The target is a STAS domain-containing protein from Myxococcota. The binding site combines an exposed strand near its C-terminus with a neighbouring helix and the strands and loops beside them.

Target sequence: MSTKYSVNVDIGKRTVFVRMKGVFNDIDMRKWSEIYRQATSPLAGKKHMIIADMRGMKASHPSVAEIMGAEIGYARRHGVVLCAHISDDTVQRLQAARVCRQNSTGDDVTVDVVSLEEALKVVTEASHLLDDTTPLKSIRMPLAK

The starting minibinder, 82 residues long: DSDRNVIFLRVNGQSYIITFDDRENARLLRYILEDGGDSDLPFLYRMLRRLGKAAGMSDEEIREFFLDLVEYFRERRRRRRQ

This is the structural model for those sequences.
Amino acid sequence: MSTKYSVNVDIGKRTVFVRMKGVFNDIDMRKWSEIYRQATSPLAGKKHMIIADMRGMKASHPSVAEIMGAEIGYARRHGVVLCAHISDDTVQRLQAARVCRQNSTGDDVTVDVVSLEEALKVVTEASHLLDDTTPLKSIRMPLAK
Amino acid sequence: DSDRNVIFLRVNGQSYIITFDDRENARLLRYILEDGGDSDLPFLYRMLRRLGKAAGMSDEEIREFFLDLVEYFRERRRRRRQ
Repeated sequence: MSTKYSVNVDIGKRTVFVRMKGVFNDIDMRKWSEIYRQATSPLAGKKHMIIADMRGMKASHPSVAEIMGAEIGYARRHGVVLCAHISDDTVQRLQAARVCRQNSTGDDVTVDVVSLEEALKVVTEASHLLDDTTPLKSIRMPLAK
Repeated sequence: DSDRNVIFLRVNGQSYIITFDDRENARLLRYILEDGGDSDLPFLYRMLRRLGKAAGMSDEEIREFFLDLVEYFRERRRRRRQ
């Protein structure tokens, strides 16, 4: 499976579109990190949202996943108020969720969705957060025991 | 669209993003807040204690969140009757 990634920014909607597919090694992940930071620099420090389309992405080696975790932390510190994460692999999704928790200071804003249509609905519904000055609290309700 | 696993709401000067690992809990909470009656509030509280405790919330945090949801629930019912 070929590794592919891209970052596209819609400045008008303050939304970043991330695509990640395949199995990332450390070189791939570091290149993606550089491209992400360069592409998103116009929005850095301003409230914005992410659609992260990771369909076809497989779980990475833990040391490679730590690089992605650092980017999740960067994004949160630089204005991300919601991330719609599209995933079709259970192991990758669980790895991403763990990495998000480890790199979020109790304020994980990731919403797991199953399609681009659902991601667009979530981002549209969340657009009020871009201009909202009210304190924000994120509560994640786990599966019932 | 009632199957969304996230609820956004604002009440008492607090904005909330509430995400659910189980979409049925999102559907149930949404139903109670939008279409429920006062008789559903004890069930809402029990649901929040169970899920909130599993989410690592303290008893105080759960109570405060419940009271916010009750206020949101009552504000929506009042607006619907206008």

Every structure and outcome here comes from prediction, and none has been measured. Each trial modifies the best design so far and is compared with it. All replacements are in the binder, whose second strand starts out paired with the target's P135 to M141.

What happens with V6T and Y16H, one in each binder strand? The pair is predicted to destabilize the complex greatly, and is dropped. V6 lay against the target's V111 and V122, and Y16 against its K137 and I139. Threonine puts a hydroxyl between two valines, while histidine offers a smaller, more polar ring. Either could weaken packing, but the variant cannot be placed reliably enough to tell.

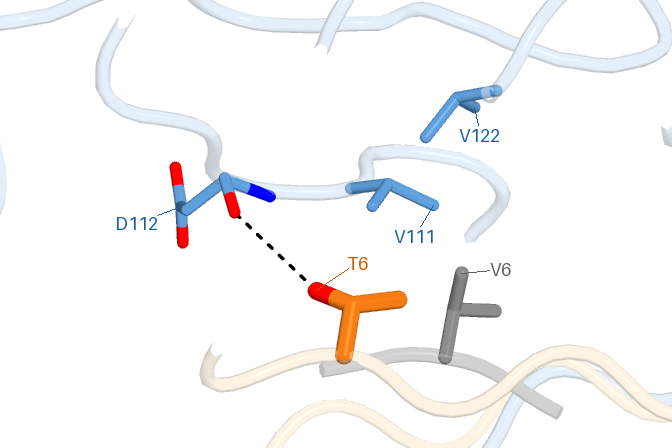
V6T near the target's V111, D112 and V122, with the old side chain gray, the new one orange and target residues blue. Throughout, dashed lines are the polar contacts of just the one model drawn; a bond that most other predictions lack is treated as absent in the text.

How do Q14I and S15N fare in the second strand? They are predicted to stabilize the complex, and both are carried forward. N15 keeps serine's hydrogen bond to the target's D132, its backbone pairing and its packing on T134 and L136, while also reaching L129. I14 loses glutamine's hydrogen bond to the target's P135 backbone and only grazes the surface. Asparagine's extra reach is a plausible source of the gain, though neither replacement is tested alone.

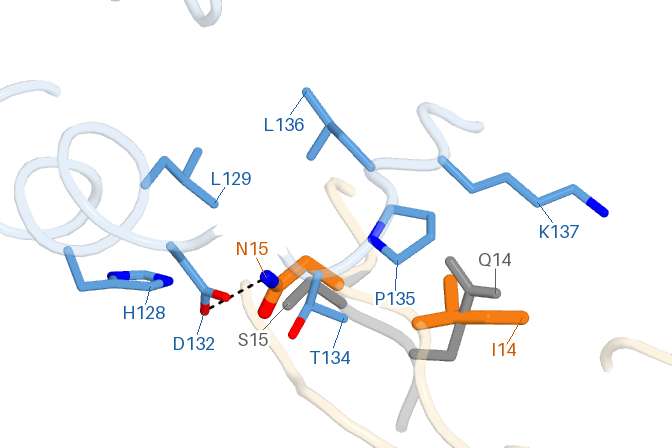
S15N and Q14I beside the target's L129, D132, T134, P135, L136 and K137.

What follows from R4N and G13Q, both in binder loops? Together they are predicted to destabilize the complex, and neither is kept. R4 formed a salt bridge with the target's E125, which the short, neutral N4 hardly reaches. Q13, like glycine, only brushes the target's T134 and P135. Binder V6 and F8 also lose contact with the target's V122 and E125, respectively, though other contacts appear. No single cause stands out.

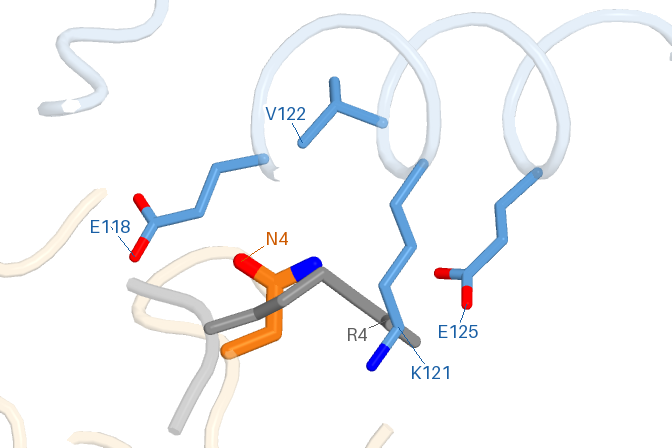
R4N facing the target's E118, K121, V122 and E125.

Consider F8N in the first strand with R23Y and R50E in the helices: what is the effect? The model predicts strong destabilization, so the set is discarded. F8 packed against the target's L82, E125 and A126, whereas N8 merely skims A126 and H128. Y23 gives up arginine's salt bridge to the target's E118, and E50 loses a faint contact with its tail. Both the lost ring and the lost charge pair may matter.

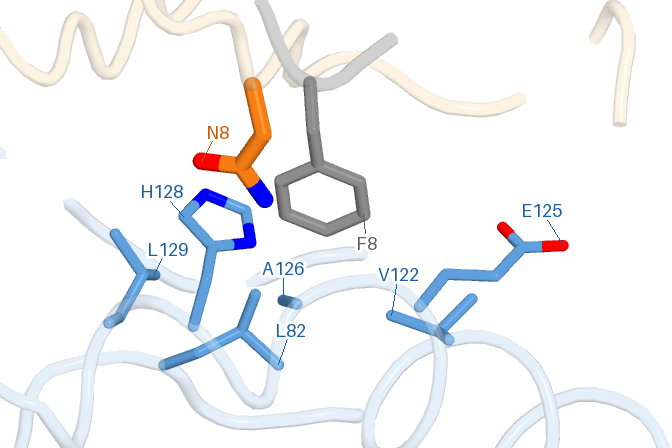
F8N among the target's L82, V122, E125, A126, H128 and L129.

What do D3S, near the binder's N-terminus, and T19Q, in its second strand, do? These are predicted to stabilize the complex and join the best design so far. Position 3 has no lasting target contact before or after. Q19 retains threonine's backbone pairing and its contact with the target's V111, then adds packing on R140 and hydrogen bonds to the backbone of T110 and D112. The longer side chain probably helps by spanning two target segments, though D3S may contribute.

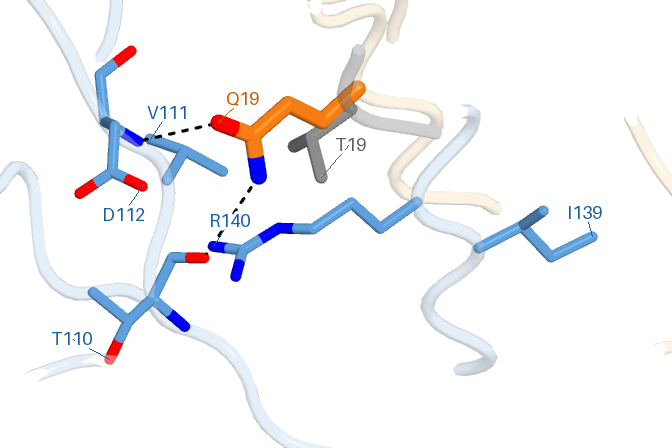
T19Q with the target's T110, V111, D112, I139 and R140.

How does the complex respond to V6L, Q19M and second-helix L48F? It is predicted to be heavily destabilized, and the three are set aside. L6 still meets the target's V111. M19 keeps glutamine's packing but loses its side-chain hydrogen bonds. F48 presses on the target's M141, which leucine only grazed, while binder F65 loses M141 and binder A54 loses P142. The added bulk may disturb neighbouring packing, but the contacts do not settle the cause.

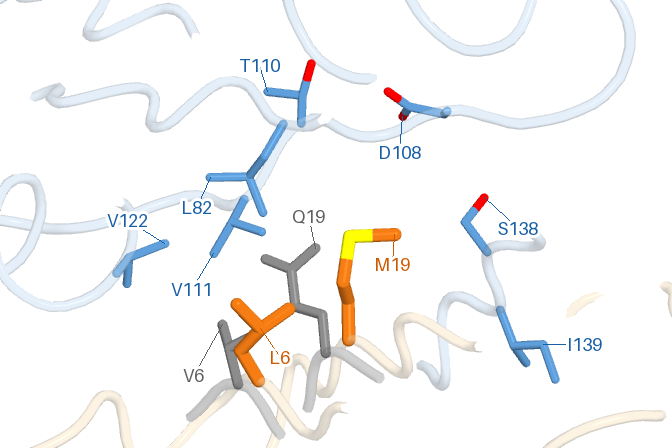
Q19M and V6L near the target's L82, T110, V111, V122, S138 and I139.

What about F8L, I14S and N15R across the two strands? A large destabilization is predicted, and none is retained. F8 touched five target residues, N15 hydrogen-bonded to the target's D132, and I14 contributed little contact. Leucine may underfill the ring's space, and arginine may be too long for asparagine's. With no dependable bound arrangement for this variant, these remain guesses.

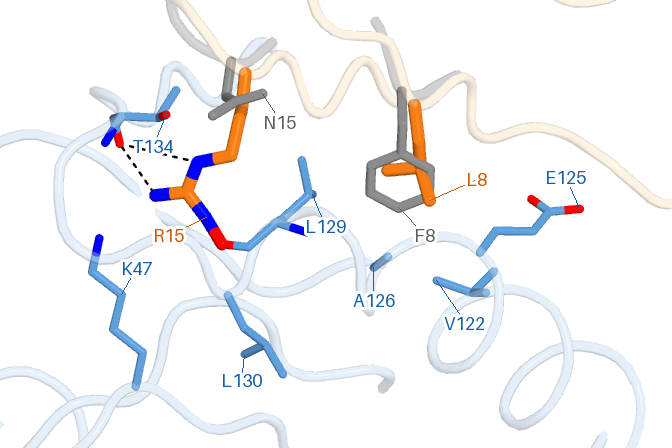
N15R and F8L with the target's K47, V122, E125, A126, L129, L130 and T134.

Where do R10Q and I17F, again one in each strand, lead? They are predicted to destabilize the complex substantially and are left behind. Q10 reduces arginine's salt bridge with the target's D132 to a hydrogen bond and lets go of T134. F17 keeps the target's L82 but trades isoleucine's contacts with L129, L136 and S138 for V109 and V111. A rigid ring may sit awkwardly here, and the missing charge could add to the cost.

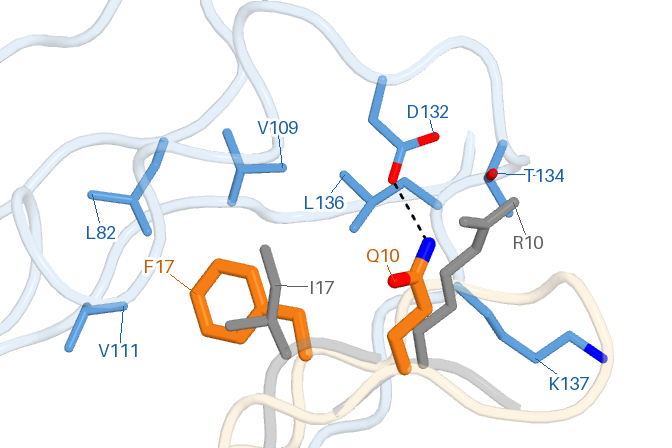
I17F and R10Q beside the target's L82, V109, V111, D132, T134, L136 and K137.

What comes of pairing R4D with F8Y? The predicted result is a sharply destabilized complex, so the best design so far stands. D4 loses the salt bridge to the target's E125 and brings a like charge near that acidic helix. Y8 hydrogen-bonds to the target's V122 backbone but no longer packs on L82, V122 or H128. Satisfying the hydroxyl may pull the ring from its seat.

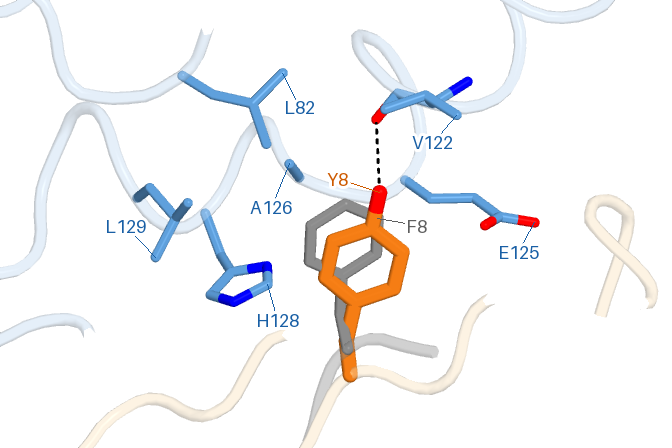
F8Y amid the target's L82, V122, E125, A126, H128 and L129.

How do F8Q and the second-helix replacements R50K and A55G turn out? They are predicted to destabilize the complex severely, and are not adopted. Q8 also hydrogen-bonds to the target's V122 backbone, but keeps only A126 of the ring's five packing partners. K50 moves closer to the target's A144, and G55 loosens alanine's contact with P142. The loss of nonpolar packing at position 8 is the likeliest explanation.

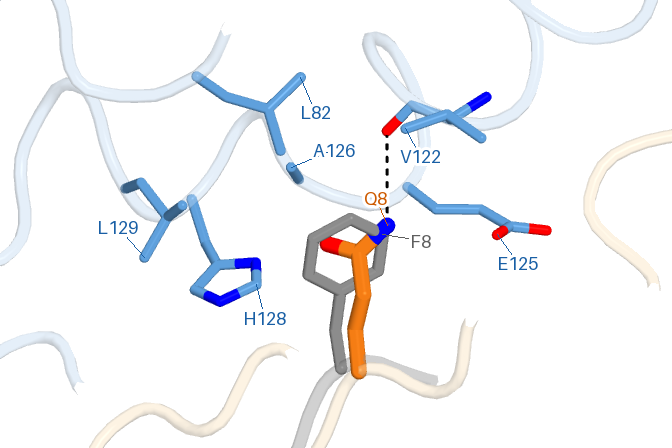
F8Q against the target's L82, V122, E125, A126, H128 and L129.

What results from I17M, Q19I and A55G? This combination is predicted to stabilize the complex and becomes the best design so far. M17 keeps the target's L82 and L136, exchanging L129 and S138 for V109. I19 forfeits glutamine's side-chain hydrogen bonds but still packs on the target's V111 and R140, and G55 eases off P142. Elsewhere, binder V6, F8 and L51 gain the target's V122, L129 and A144, respectively. Flexible methionine and strand-favouring isoleucine may let the whole surface settle better, although the credit cannot be divided.

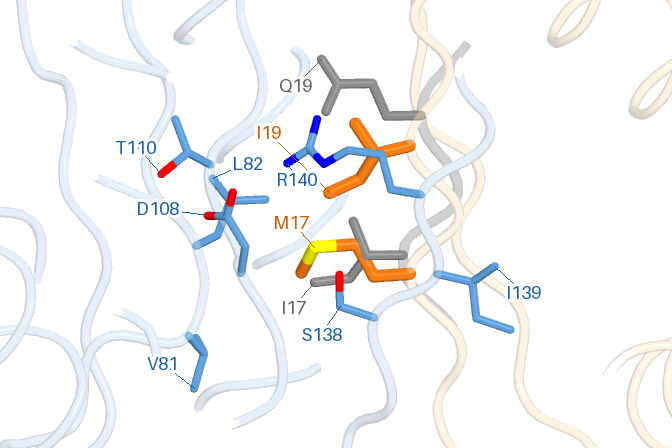
I17M and Q19I with the target's V81, L82, D108, T110, S138, I139 and R140.

What is the effect of S2H and R4P in the N-terminal loop? Predicted stability is about unchanged, and the pair is not taken up. P4 exchanges arginine's salt bridge with the target's E125 for packing on E118. H2, where serine had no settled contact, hydrogen-bonds to E125, as does the backbone of binder S3. These new contacts may offset the lost one.

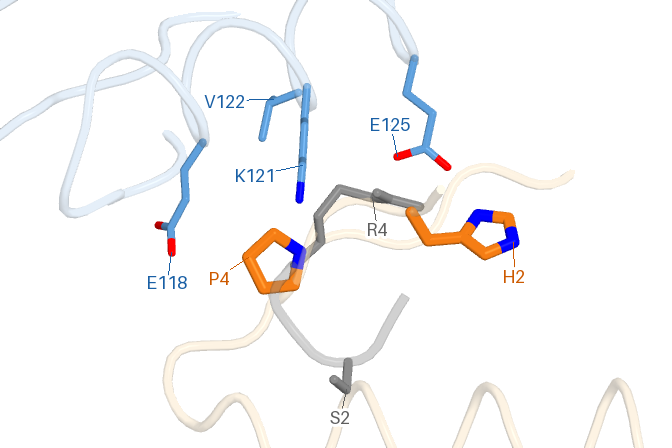
R4P and S2H near the target's E118, K121, V122 and E125.

How does R10Q do alongside N15Y? The two are predicted to destabilize the complex markedly, and are rejected. Q10 keeps the target's T134 and Y15 gains its H128, but both lose D132. Binder F8 also comes away from the target's H128 and L129, and binder M17 from L136. Tyrosine seems to displace its neighbours while leaving the aspartate without either partner.

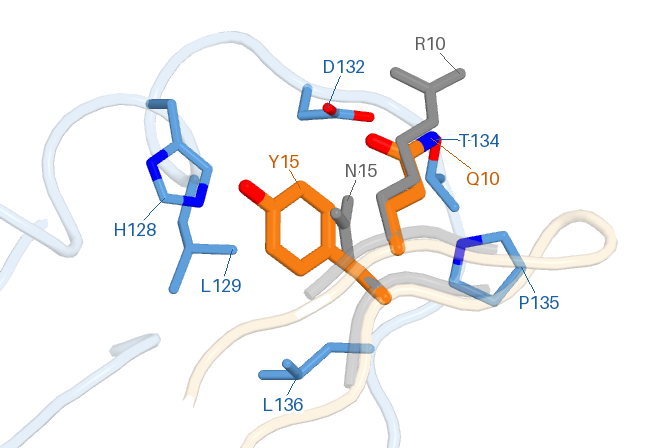
N15Y and R10Q by the target's H128, L129, D132, T134, P135 and L136.

And what of S3E combined with F8Y? Strong destabilization is predicted, so neither stays. Position 3 loses only a glancing contact with the target's E118. Y8 keeps the target's A126 and H128 but loses L82, E125 and L129, while binder N5 and V6 slip from D112 and V122. Both tyrosine variants lose L82, suggesting that this hollow accommodates even one added hydroxyl poorly.

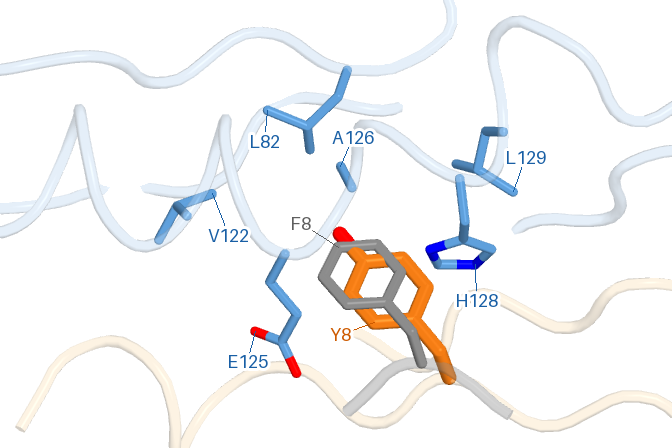
F8Y alongside the target's L82, V122, E125, A126, H128 and L129.

What happens when R4P comes with D21E, just past the second strand? The complex is predicted to be about as stable as before, and the best design so far remains. P4 loses the salt bridge to the target's E125 and scarcely meets E118. E21 preserves aspartate's contacts with the target's M141, P142 and L143, adding a hydrogen bond to the L143 backbone. Two level results with proline suggest that the salt bridge is replaceable.

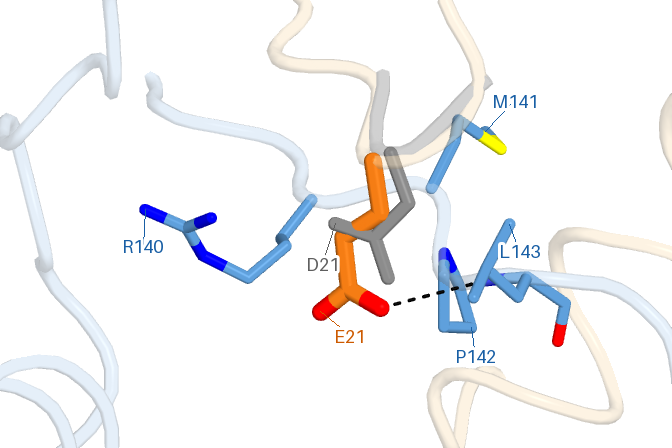
D21E beside the target's R140, M141, P142 and L143.

How do N15Q and D21K compare? They are predicted to destabilize the complex greatly, and are not carried forward. One methylene longer than asparagine, Q15 keeps its packing but hydrogen-bonds to the target's H128 instead of D132. K21 makes the same contacts as aspartate, yet places a positive charge near the target's R140. Either the redirected bond or repulsion could be responsible.

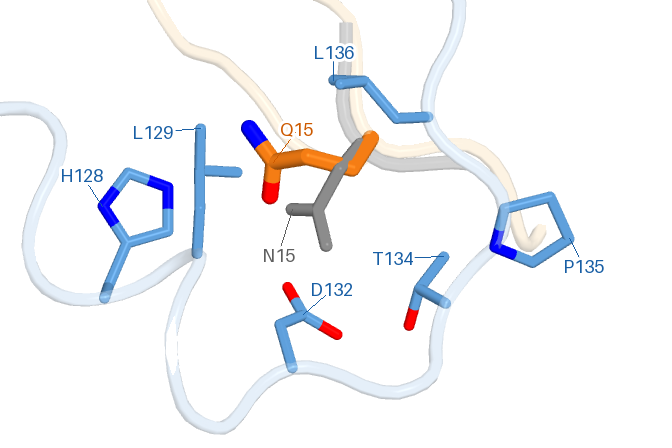
N15Q among the target's H128, L129, D132, T134, P135 and L136.

The best design overall carries D3S, Q14I, S15N, I17M, T19I and A55G. It is predicted to form a far more stable complex than the starting design, with a confidently modelled interface.

Final sequence: DSSRNVIFLRVNGINYMIIFDDRENARLLRYILEDGGDSDLPFLYRMLRRLGKAGGMSDEEIREFFLDLVEYFRERRRRRRQ

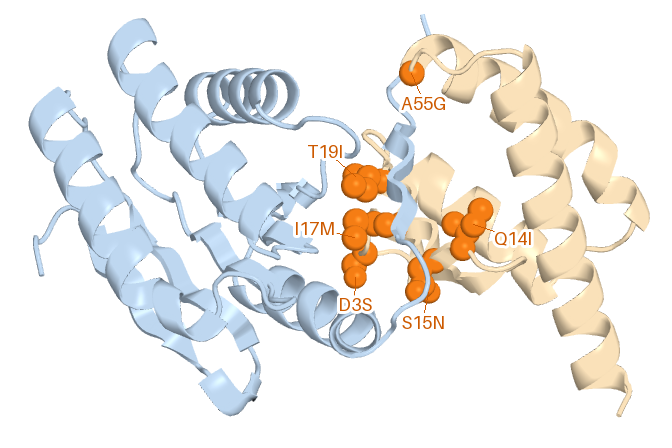
The whole final complex, with the target pale blue, the binder pale orange and side chains that differ from the start as orange spheres.

For this target, the predictions favor a binder strand whose positions 15, 17, 19 and 21 make backbone hydrogen bonds to the target's P135, K137, I139 and M141. Around it, they favor phenylalanine at binder position 8 against the target's L82 and helix, valine at 6, flexible methionine at 17 and isoleucine at 19. Binder Y16, F20, L51, M57 and F65 cover the target's I139 and M141. The preferred polar partners are binder R10 and N15 for the target's D132, and binder R23 for its E118. Position 21 accepts either acidic residue, and the N-terminal loop allows some variation.

The predictions disfavor polar or smaller side chains at 8, a ring at 17, anything longer than asparagine at 15, and loss of the charge at 10 or its reversal at 21. Because replacements always came in groups, these preferences are inferences, best supported at positions 8 and 15.